# Mutating a minibinder against an ImmA/IrrE metallo-endopeptidase

The target was an ImmA/IrrE family metallo-endopeptidase from Lacticaseibacillus. The site on it consisted mostly of beta strands and their neighbouring loops, a surface that mixed hydrophobic side chains with polar groups and exposed backbone.

Target sequence: MIDPKDDVPRTAQEWAFFMKFRYGTADPWKLVEILDIDLMWSNALGKDKLGRTGFLPDDKPFIILSSAIRDSPLRTRVLAHELGHAVMQNGVAAYYRTADHGYSKSEQQAESFCLTLLTELYNEETGHLPETIGDLQTMYGI

The starting binder, 63 residues long: RRTLEDIELNEGSLNLIFQMAREYKENGGKLSEEDEEEYKEELKKEMSDEDVEIIIDYFFKNR

A model of the two together, with the target as the first chain:
């Protein structure tokens, strides 16, 4: 018996909830360790680019973070965004990419993943859900 | 003991990393020993010999 819909998320929110459900945490720092996603740092990503996701030929993701945010609360926000690219654009997610209205939607998907994941992380860290986006802005610099 | 996370990529090394990733993918998941040595020599212009080995081992660790 094969259930084609059991564990394949389709939306960015579904992917973020799947991370929490499957791996027990919304913390992107723990998730990259669990998923064996390697991190690198660069001072040359450019002024407007704080992170970048790449893939090895076997579709193993890696993430590069800007050295400028190494000590900023933004580091967790940026990592959550890049983790969205890493999990939604690899093997199974790449299979659905053409059906998801082209690649121009990938940044919208990564931001939606990031917001959803950080909402769950906020709850994980504080014991309650954020009441407003302002709570996330204060904690993670969104 | 340094790891991949201890390395800070400058403009040259960043460009080489993405060039390596692209070329590796275009060649079906392989780089020849000659291409690997060529990338090693270019990376040595940008970082220490130790960091070059970490980067190269990362791309070939499944080989």
């Amino acid at each position: 018996m094969i259930d084609p819909k059991d564990d394949v998320p389709r939306t960015a929110q579904e992917w973020a909830f799947f991370m929490k459900f499957r791996y027990g945490t919304a913390d992107p720092w723990k998730l990259v360790e669990i998923l064996d996603i390697d991190l690198m740092w660069s001072n040359a990503l450019g002024k407007d680019k704080l992170g970048r996701t790449g893939f090895l030929p076997d579709d193993k993701p890696f993430i590069i973070l800007s050295s400028a945010i190494r000590d900023s609360p933004l580091r967790t926000r940026v990592l959550a965004h890049e983790l969205g690219h890493a999990v939604m654009q690899n093997g199974v997610a790449a299979y659905y990419r053409t059906a998801d209205h082209g690649y121009s939607k990938s940044e919208q998907q990564a931001e939606s993943f990031c917001l959803t994941l950080l909402t769950e992380l906020y709850n994980e860290e504080t014991g309650h859900l954020p009441e407003t986006i302002g709570d996330l802005q204060t904690m993670y610099g969104i | 003991r340094r790891t991949l996370e201890d390395i800070e990529l400058n403009e040259g090394s960043l460009n080489l990393i993405f060039q390596m990733a692209r070329e590796y993918k275009e060649n079906g998941g392989k780089l020849s020993e000659e291409d690997e040595e060529e990338y090693k020599e270019e990376l040595k212009k940008e970082m220490s010999d130790e960091d070059v080995e970490i980067i190269i081992d990362y791309f070939f660790k499944n080989r």

In the starting model, a loop near the binder's N-terminus ran alongside target residues D38 to N43. The binder's first helix lay across the target's strands, near F62, I64 and P57, and its third helix met the target's D38 and L56.

Each design below made one mutation in the current lead, the best sequence up to that point. All structures and binding effects were predicted from computer-generated interfaces, and none was measured.

## L9T

The L9T substitution sharply reduced predicted affinity for the target. In the binder's loop, L9 had rested against the target's M40 and S42 while its backbone hydrogen-bonded to W41, S42 and N43. With the smaller, more polar threonine, the binder could not be placed reliably, so lost hydrophobic packing is only a plausible explanation.

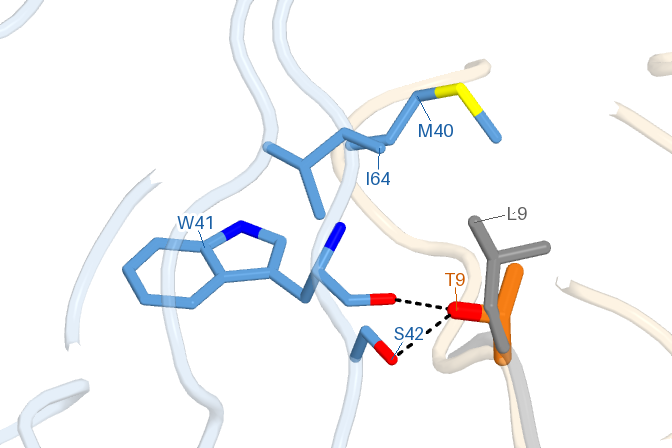
L9T beside target M40, W41, S42 and I64, with the old side chain in gray, the new one in orange and target residues in blue. Here and below, any dashes link polar atoms that lie close in one sampled model; some don't hold up in repeat predictions, and the text doesn't count them.

## L9W

The binder was next altered by L9W, and its modelled grip loosened greatly. Again, no dependable pose emerged. Tryptophan is hydrophobic but much bulkier than leucine, and it may not have fitted where the two backbones ran so close together.

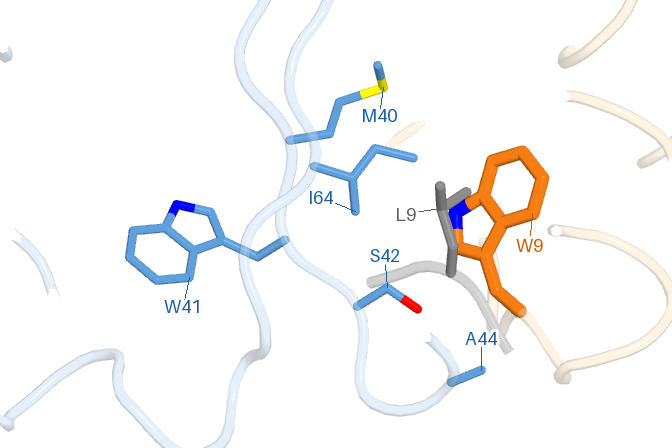
L9W with target residues M40, W41, S42, A44 and I64.

## Y24L

Y24L was a large predicted improvement on the starting sequence and became the current lead. In the binder's first helix, both tyrosine and leucine lay against the target's P57, while farther along the helix, binder L14 gained a contact with target I64. The smaller side chain may have let the helix settle better, although these modest changes do not fully explain so large a gain.

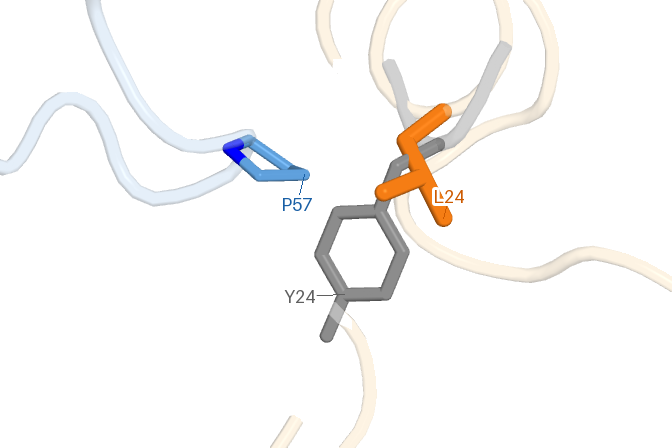
Y24L next to the target's P57.

## L9M

The L9M variant's computed affinity fell far below that of the new lead. Methionine preserved the backbone hydrogen bonds and the packing against target M40 and S42, but lacked the contact with target I64 that leucine made in this lead. Its flexible, unbranched chain probably filled the space less snugly.

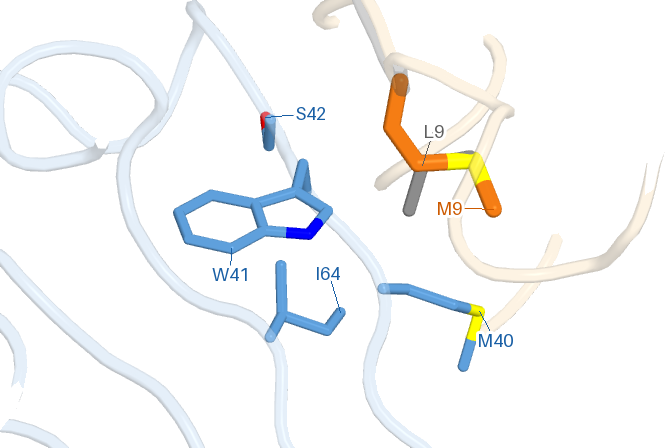
L9M among target residues M40, W41, S42 and I64.

## E8I

With E8I, the binder was predicted to hold the target much less firmly. The loop glutamate had lain against target S42 and N43 and formed hydrogen bonds to N43 and S67. An isoleucine side chain cannot make such bonds, a likely cause of the loss, though the variant's placement was too uncertain to show its contacts.

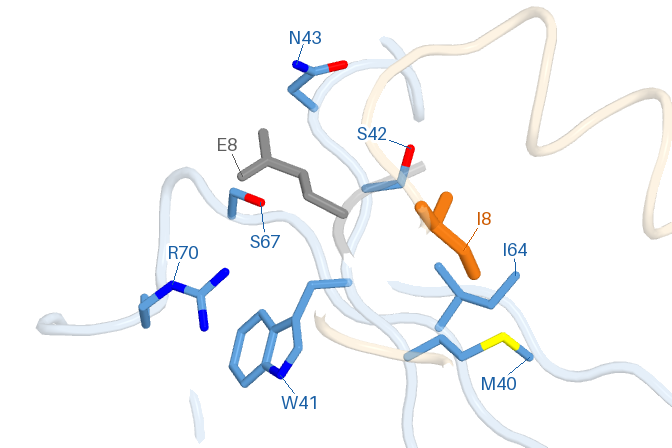
The E8I variant laid onto the earlier design's pose, near target S42, N43, S67 and R70.

## E8H

The sequence containing E8H was expected to bind far more loosely. Histidine still touched target S42 and N43 and kept a hydrogen bond to S67, but the bond to N43 disappeared. Polarity alone was apparently not enough: glutamate's reach and its two carboxylate oxygens may be what let it engage both partners.

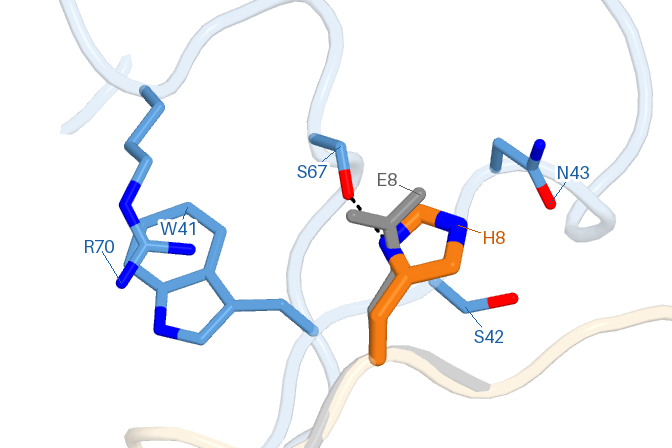
E8H with target residues W41, S42, N43, S67 and R70.

## E8L

The E8L substitution cut predicted affinity severely. Leucine only grazed target M40 and S42 and made neither of glutamate's hydrogen bonds. Together with isoleucine and histidine, it suggested that this polar patch rewarded a particular hydrogen-bonding arrangement.

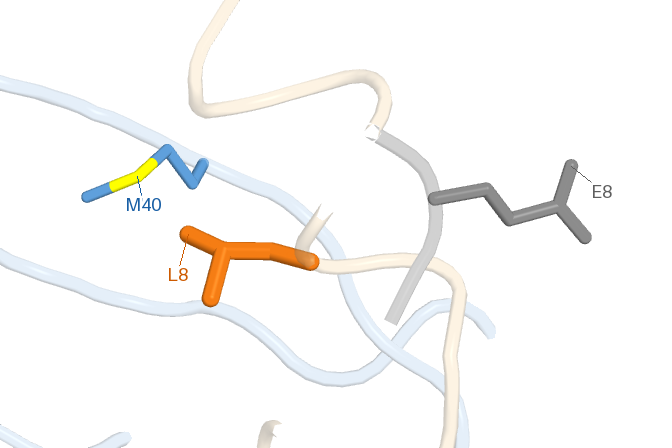
E8L near target M40, with the old binder laid onto the new pose.

## K25V

Changing the binder by K25V tightened its modelled grip, and the mutation joined Y24L in the current lead. Lysine, in the first helix, had formed a salt bridge with target D59. Valine gave that up and nestled against target L56, P57 and Y95.

Nearby, binder A21 gained contact with target F62, binder R22 met target Y95, and binder E26 hydrogen-bonded to target Y96. Binder L9 and Y58 lost their contacts with target I64 and F62, respectively. The broader packing along the helix seems to have outweighed both those losses and the salt bridge.

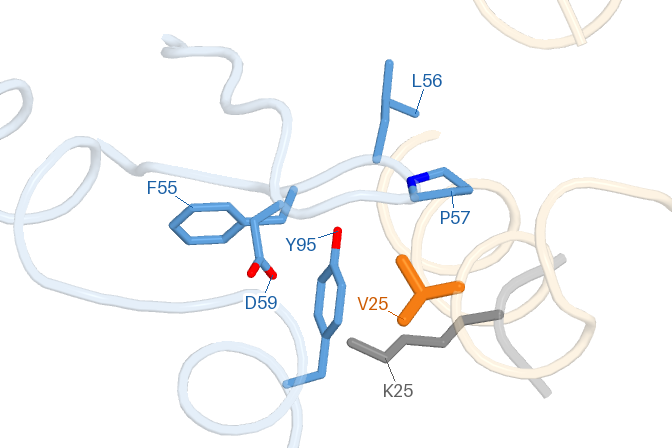
K25V with target residues F55, L56, P57, D59 and Y95.

## A21S

A21S was a predicted step back from the current lead. Alanine in the first helix had touched target F62, whereas serine sat against G54 and hydrogen-bonded to the backbone of F55. The binder shifted, making some new contacts while its L4, E5 and E8 lost their packing with target D38, L39 and S42, respectively. The new bond probably did not repay the cost of moving the binder and putting a hydroxyl into a hydrophobic contact.

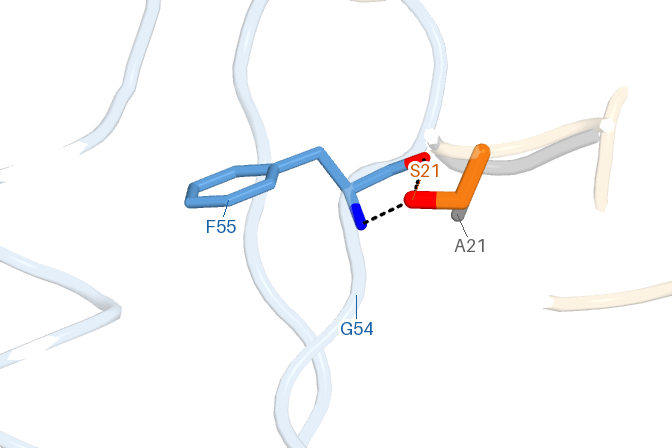
A21S beside target G54 and F55, with the old binder laid onto the new pose.

## V25A

The V25A variant's predicted affinity decreased. Where valine had reached target L56, P57 and Y95, alanine only brushed P57. The contacts from binder R22 and E26 to target Y95 and Y96 also vanished. This suggests that valine's hydrophobic bulk contributed something beyond the mere removal of lysine.

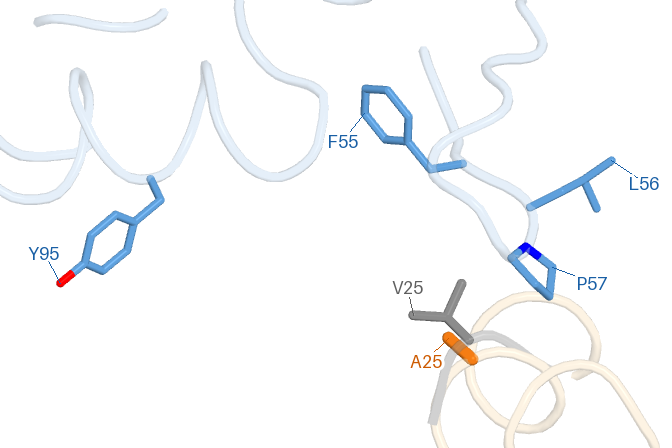
V25A with target residues F55, L56, P57 and Y95.

## N15D

With N15D, the modelled binder held the target about as firmly as before, and the lead stayed unchanged. Neither asparagine nor aspartate made a lasting target contact from this spot in the first helix, which probably explains why the added charge mattered little.

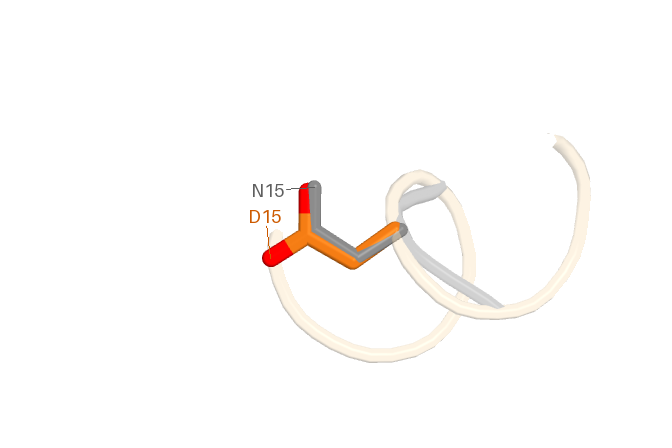
N15D, with no target residue close enough to be drawn.

## L9T with Y24L and K25V

The sequence containing L9T, this time built on the Y24L and K25V lead, was predicted to bind more loosely. Threonine kept the backbone hydrogen bonds and added bonds to target S42 and the backbone of W41. However, leucine's packing against M40 and S42 was gone, as was binder E8's bond to target N43. Extra polar contacts apparently could not replace these interactions.

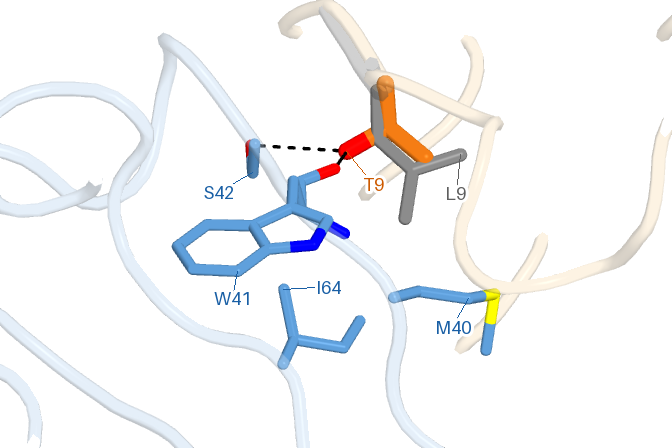
L9T alongside target M40, W41, S42 and I64.

## L9I

The L9I substitution was roughly neutral for predicted affinity and was not carried forward. Isoleucine retained the backbone bonds and the packing with target M40 and S42, and also touched W41. Binder E8 gained a salt bridge to target R70, while some packing elsewhere was lost. Of the replacements tried at position 9, only this one matched leucine, pointing to a preference for a branched hydrocarbon of that size.

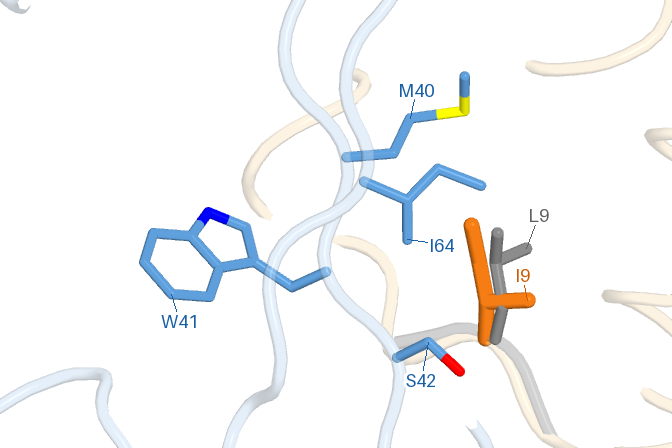
L9I with target residues M40, W41, S42 and I64.

## I7Y

The binder was altered by I7Y, which greatly weakened its computed grip. In the loop, isoleucine had made only glancing contact with target W41. Tyrosine formed a backbone-to-backbone hydrogen bond there, while binder F59 lost contact with target F62. These changes do not readily account for the size of the drop.

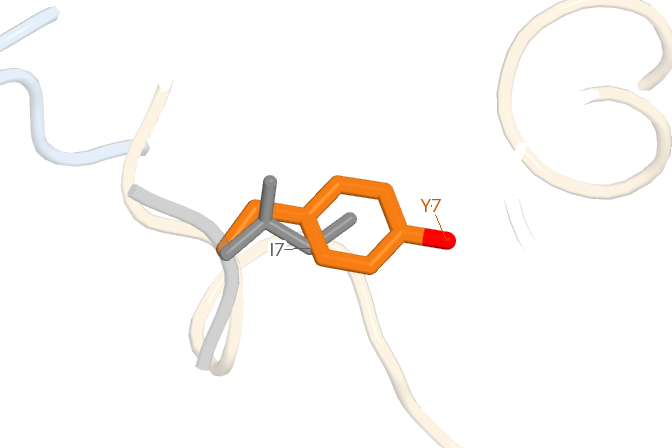
I7Y, with no target residue near enough to appear.

## I17K

I17K marked a large predicted regression from the current lead. Isoleucine in the first helix had leaned on the target's F62, and the lysine variant gave no trustworthy pose. A likely reason is the cost of putting a charged group into a hydrophobic contact.

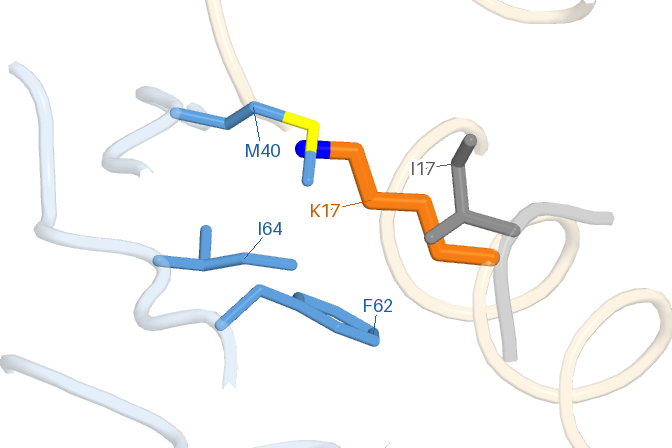
The I17K variant laid onto the earlier design's pose, with target M40, F62 and I64.

## L4I

The L4I variant's predicted affinity was essentially maintained, and the lead kept leucine. This loop position had contacted target D38 and M40, while isoleucine touched only M40. The hydrophobic contact with methionine may have been the more useful one.

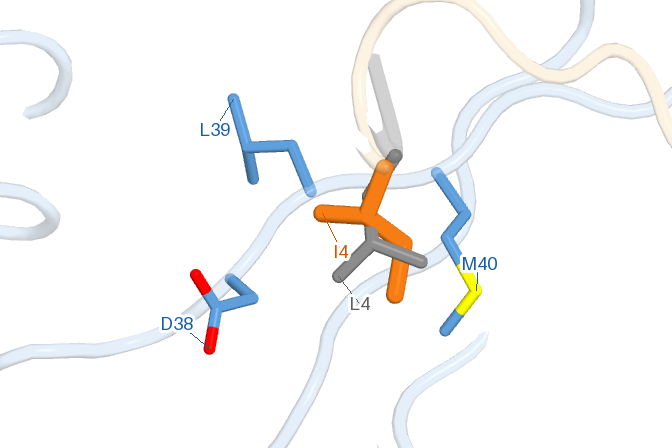
L4I beside target D38, L39 and M40.

## E26V

With E26V, the binder was expected to hold the target about as firmly, so the lead did not change. Valine exchanged glutamate's hydrogen bond to target Y96 for packing against the same residue, and its helix neighbour V25 gained contact with target V92. Tyrosine offers both a hydroxyl and a ring, and the two ways of meeting it appeared comparable.

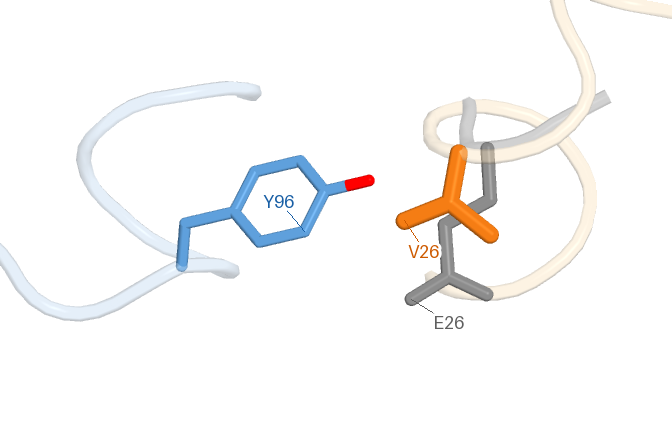
E26V next to the target's Y96.

## I7W

The sequence containing I7W bound far more loosely in the prediction. Like tyrosine, tryptophan replaced a light touch on target W41 with a backbone hydrogen bond. Meanwhile, binder L4 lost contact with target D38, and binder L9 lost its backbone bond to target N43. Both aromatic replacements fared badly, so a large ring here may disturb how the loop sits.

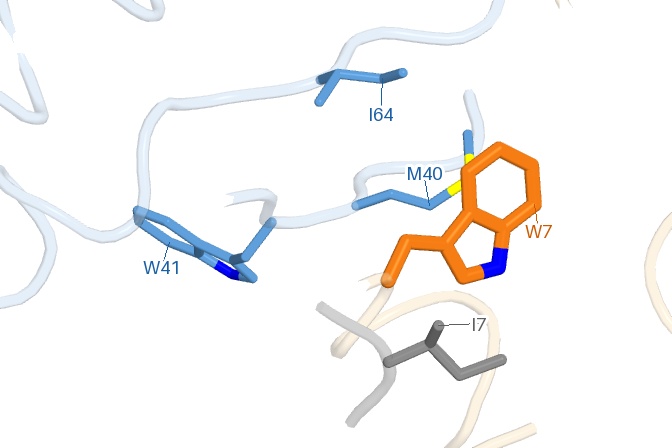
I7W with target residues M40, W41 and I64.

## The final design

The best design overall carried Y24L and K25V. It was predicted to bind far better than the start, and its interface was modelled with confidence.

Final sequence: RRTLEDIELNEGSLNLIFQMARELVENGGKLSEEDEEEYKEELKKEMSDEDVEIIIDYFFKNR

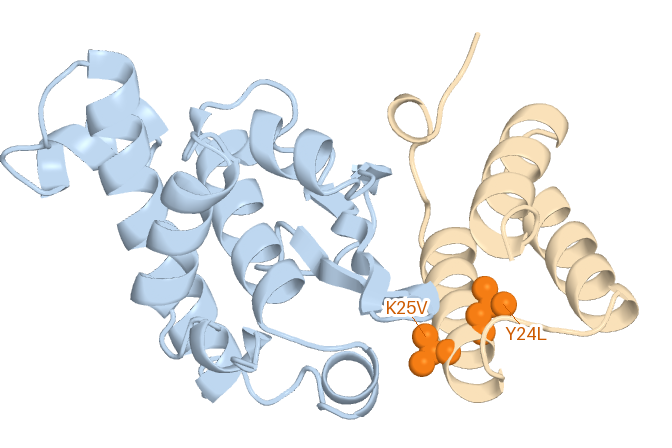
The whole final complex, with the target in pale blue, the binder in pale orange and the Y24L and K25V side chains as orange spheres.

## What this target wants from a binder

The predictions favored a binder loop that paired its backbone with target W41 and N43. Position 9 did best with leucine or isoleucine against target M40 and S42, and position 8 with glutamate bonded to target N43 and S67. Position 4 accepted either leucine or isoleucine.

Along the first helix, they favored compact hydrophobic side chains: binder I17 and A21 against target F62, binder L24 against target P57, and binder V25 against target L56, P57 and Y95. Binder L14, F18, Y58 and F59 also lined the interface, but were never mutated. Positions 15 and 26 each tolerated the one change tried.

The predictions argued against aromatic rings at binder position 7, replacing E8, and threonine, methionine or tryptophan at position 9. They also disfavored a charge or hydroxyl facing target F62, and shrinking V25 to alanine. Several losing designs gained hydrogen bonds, so on this surface a new bond is best weighed against the packing it displaces.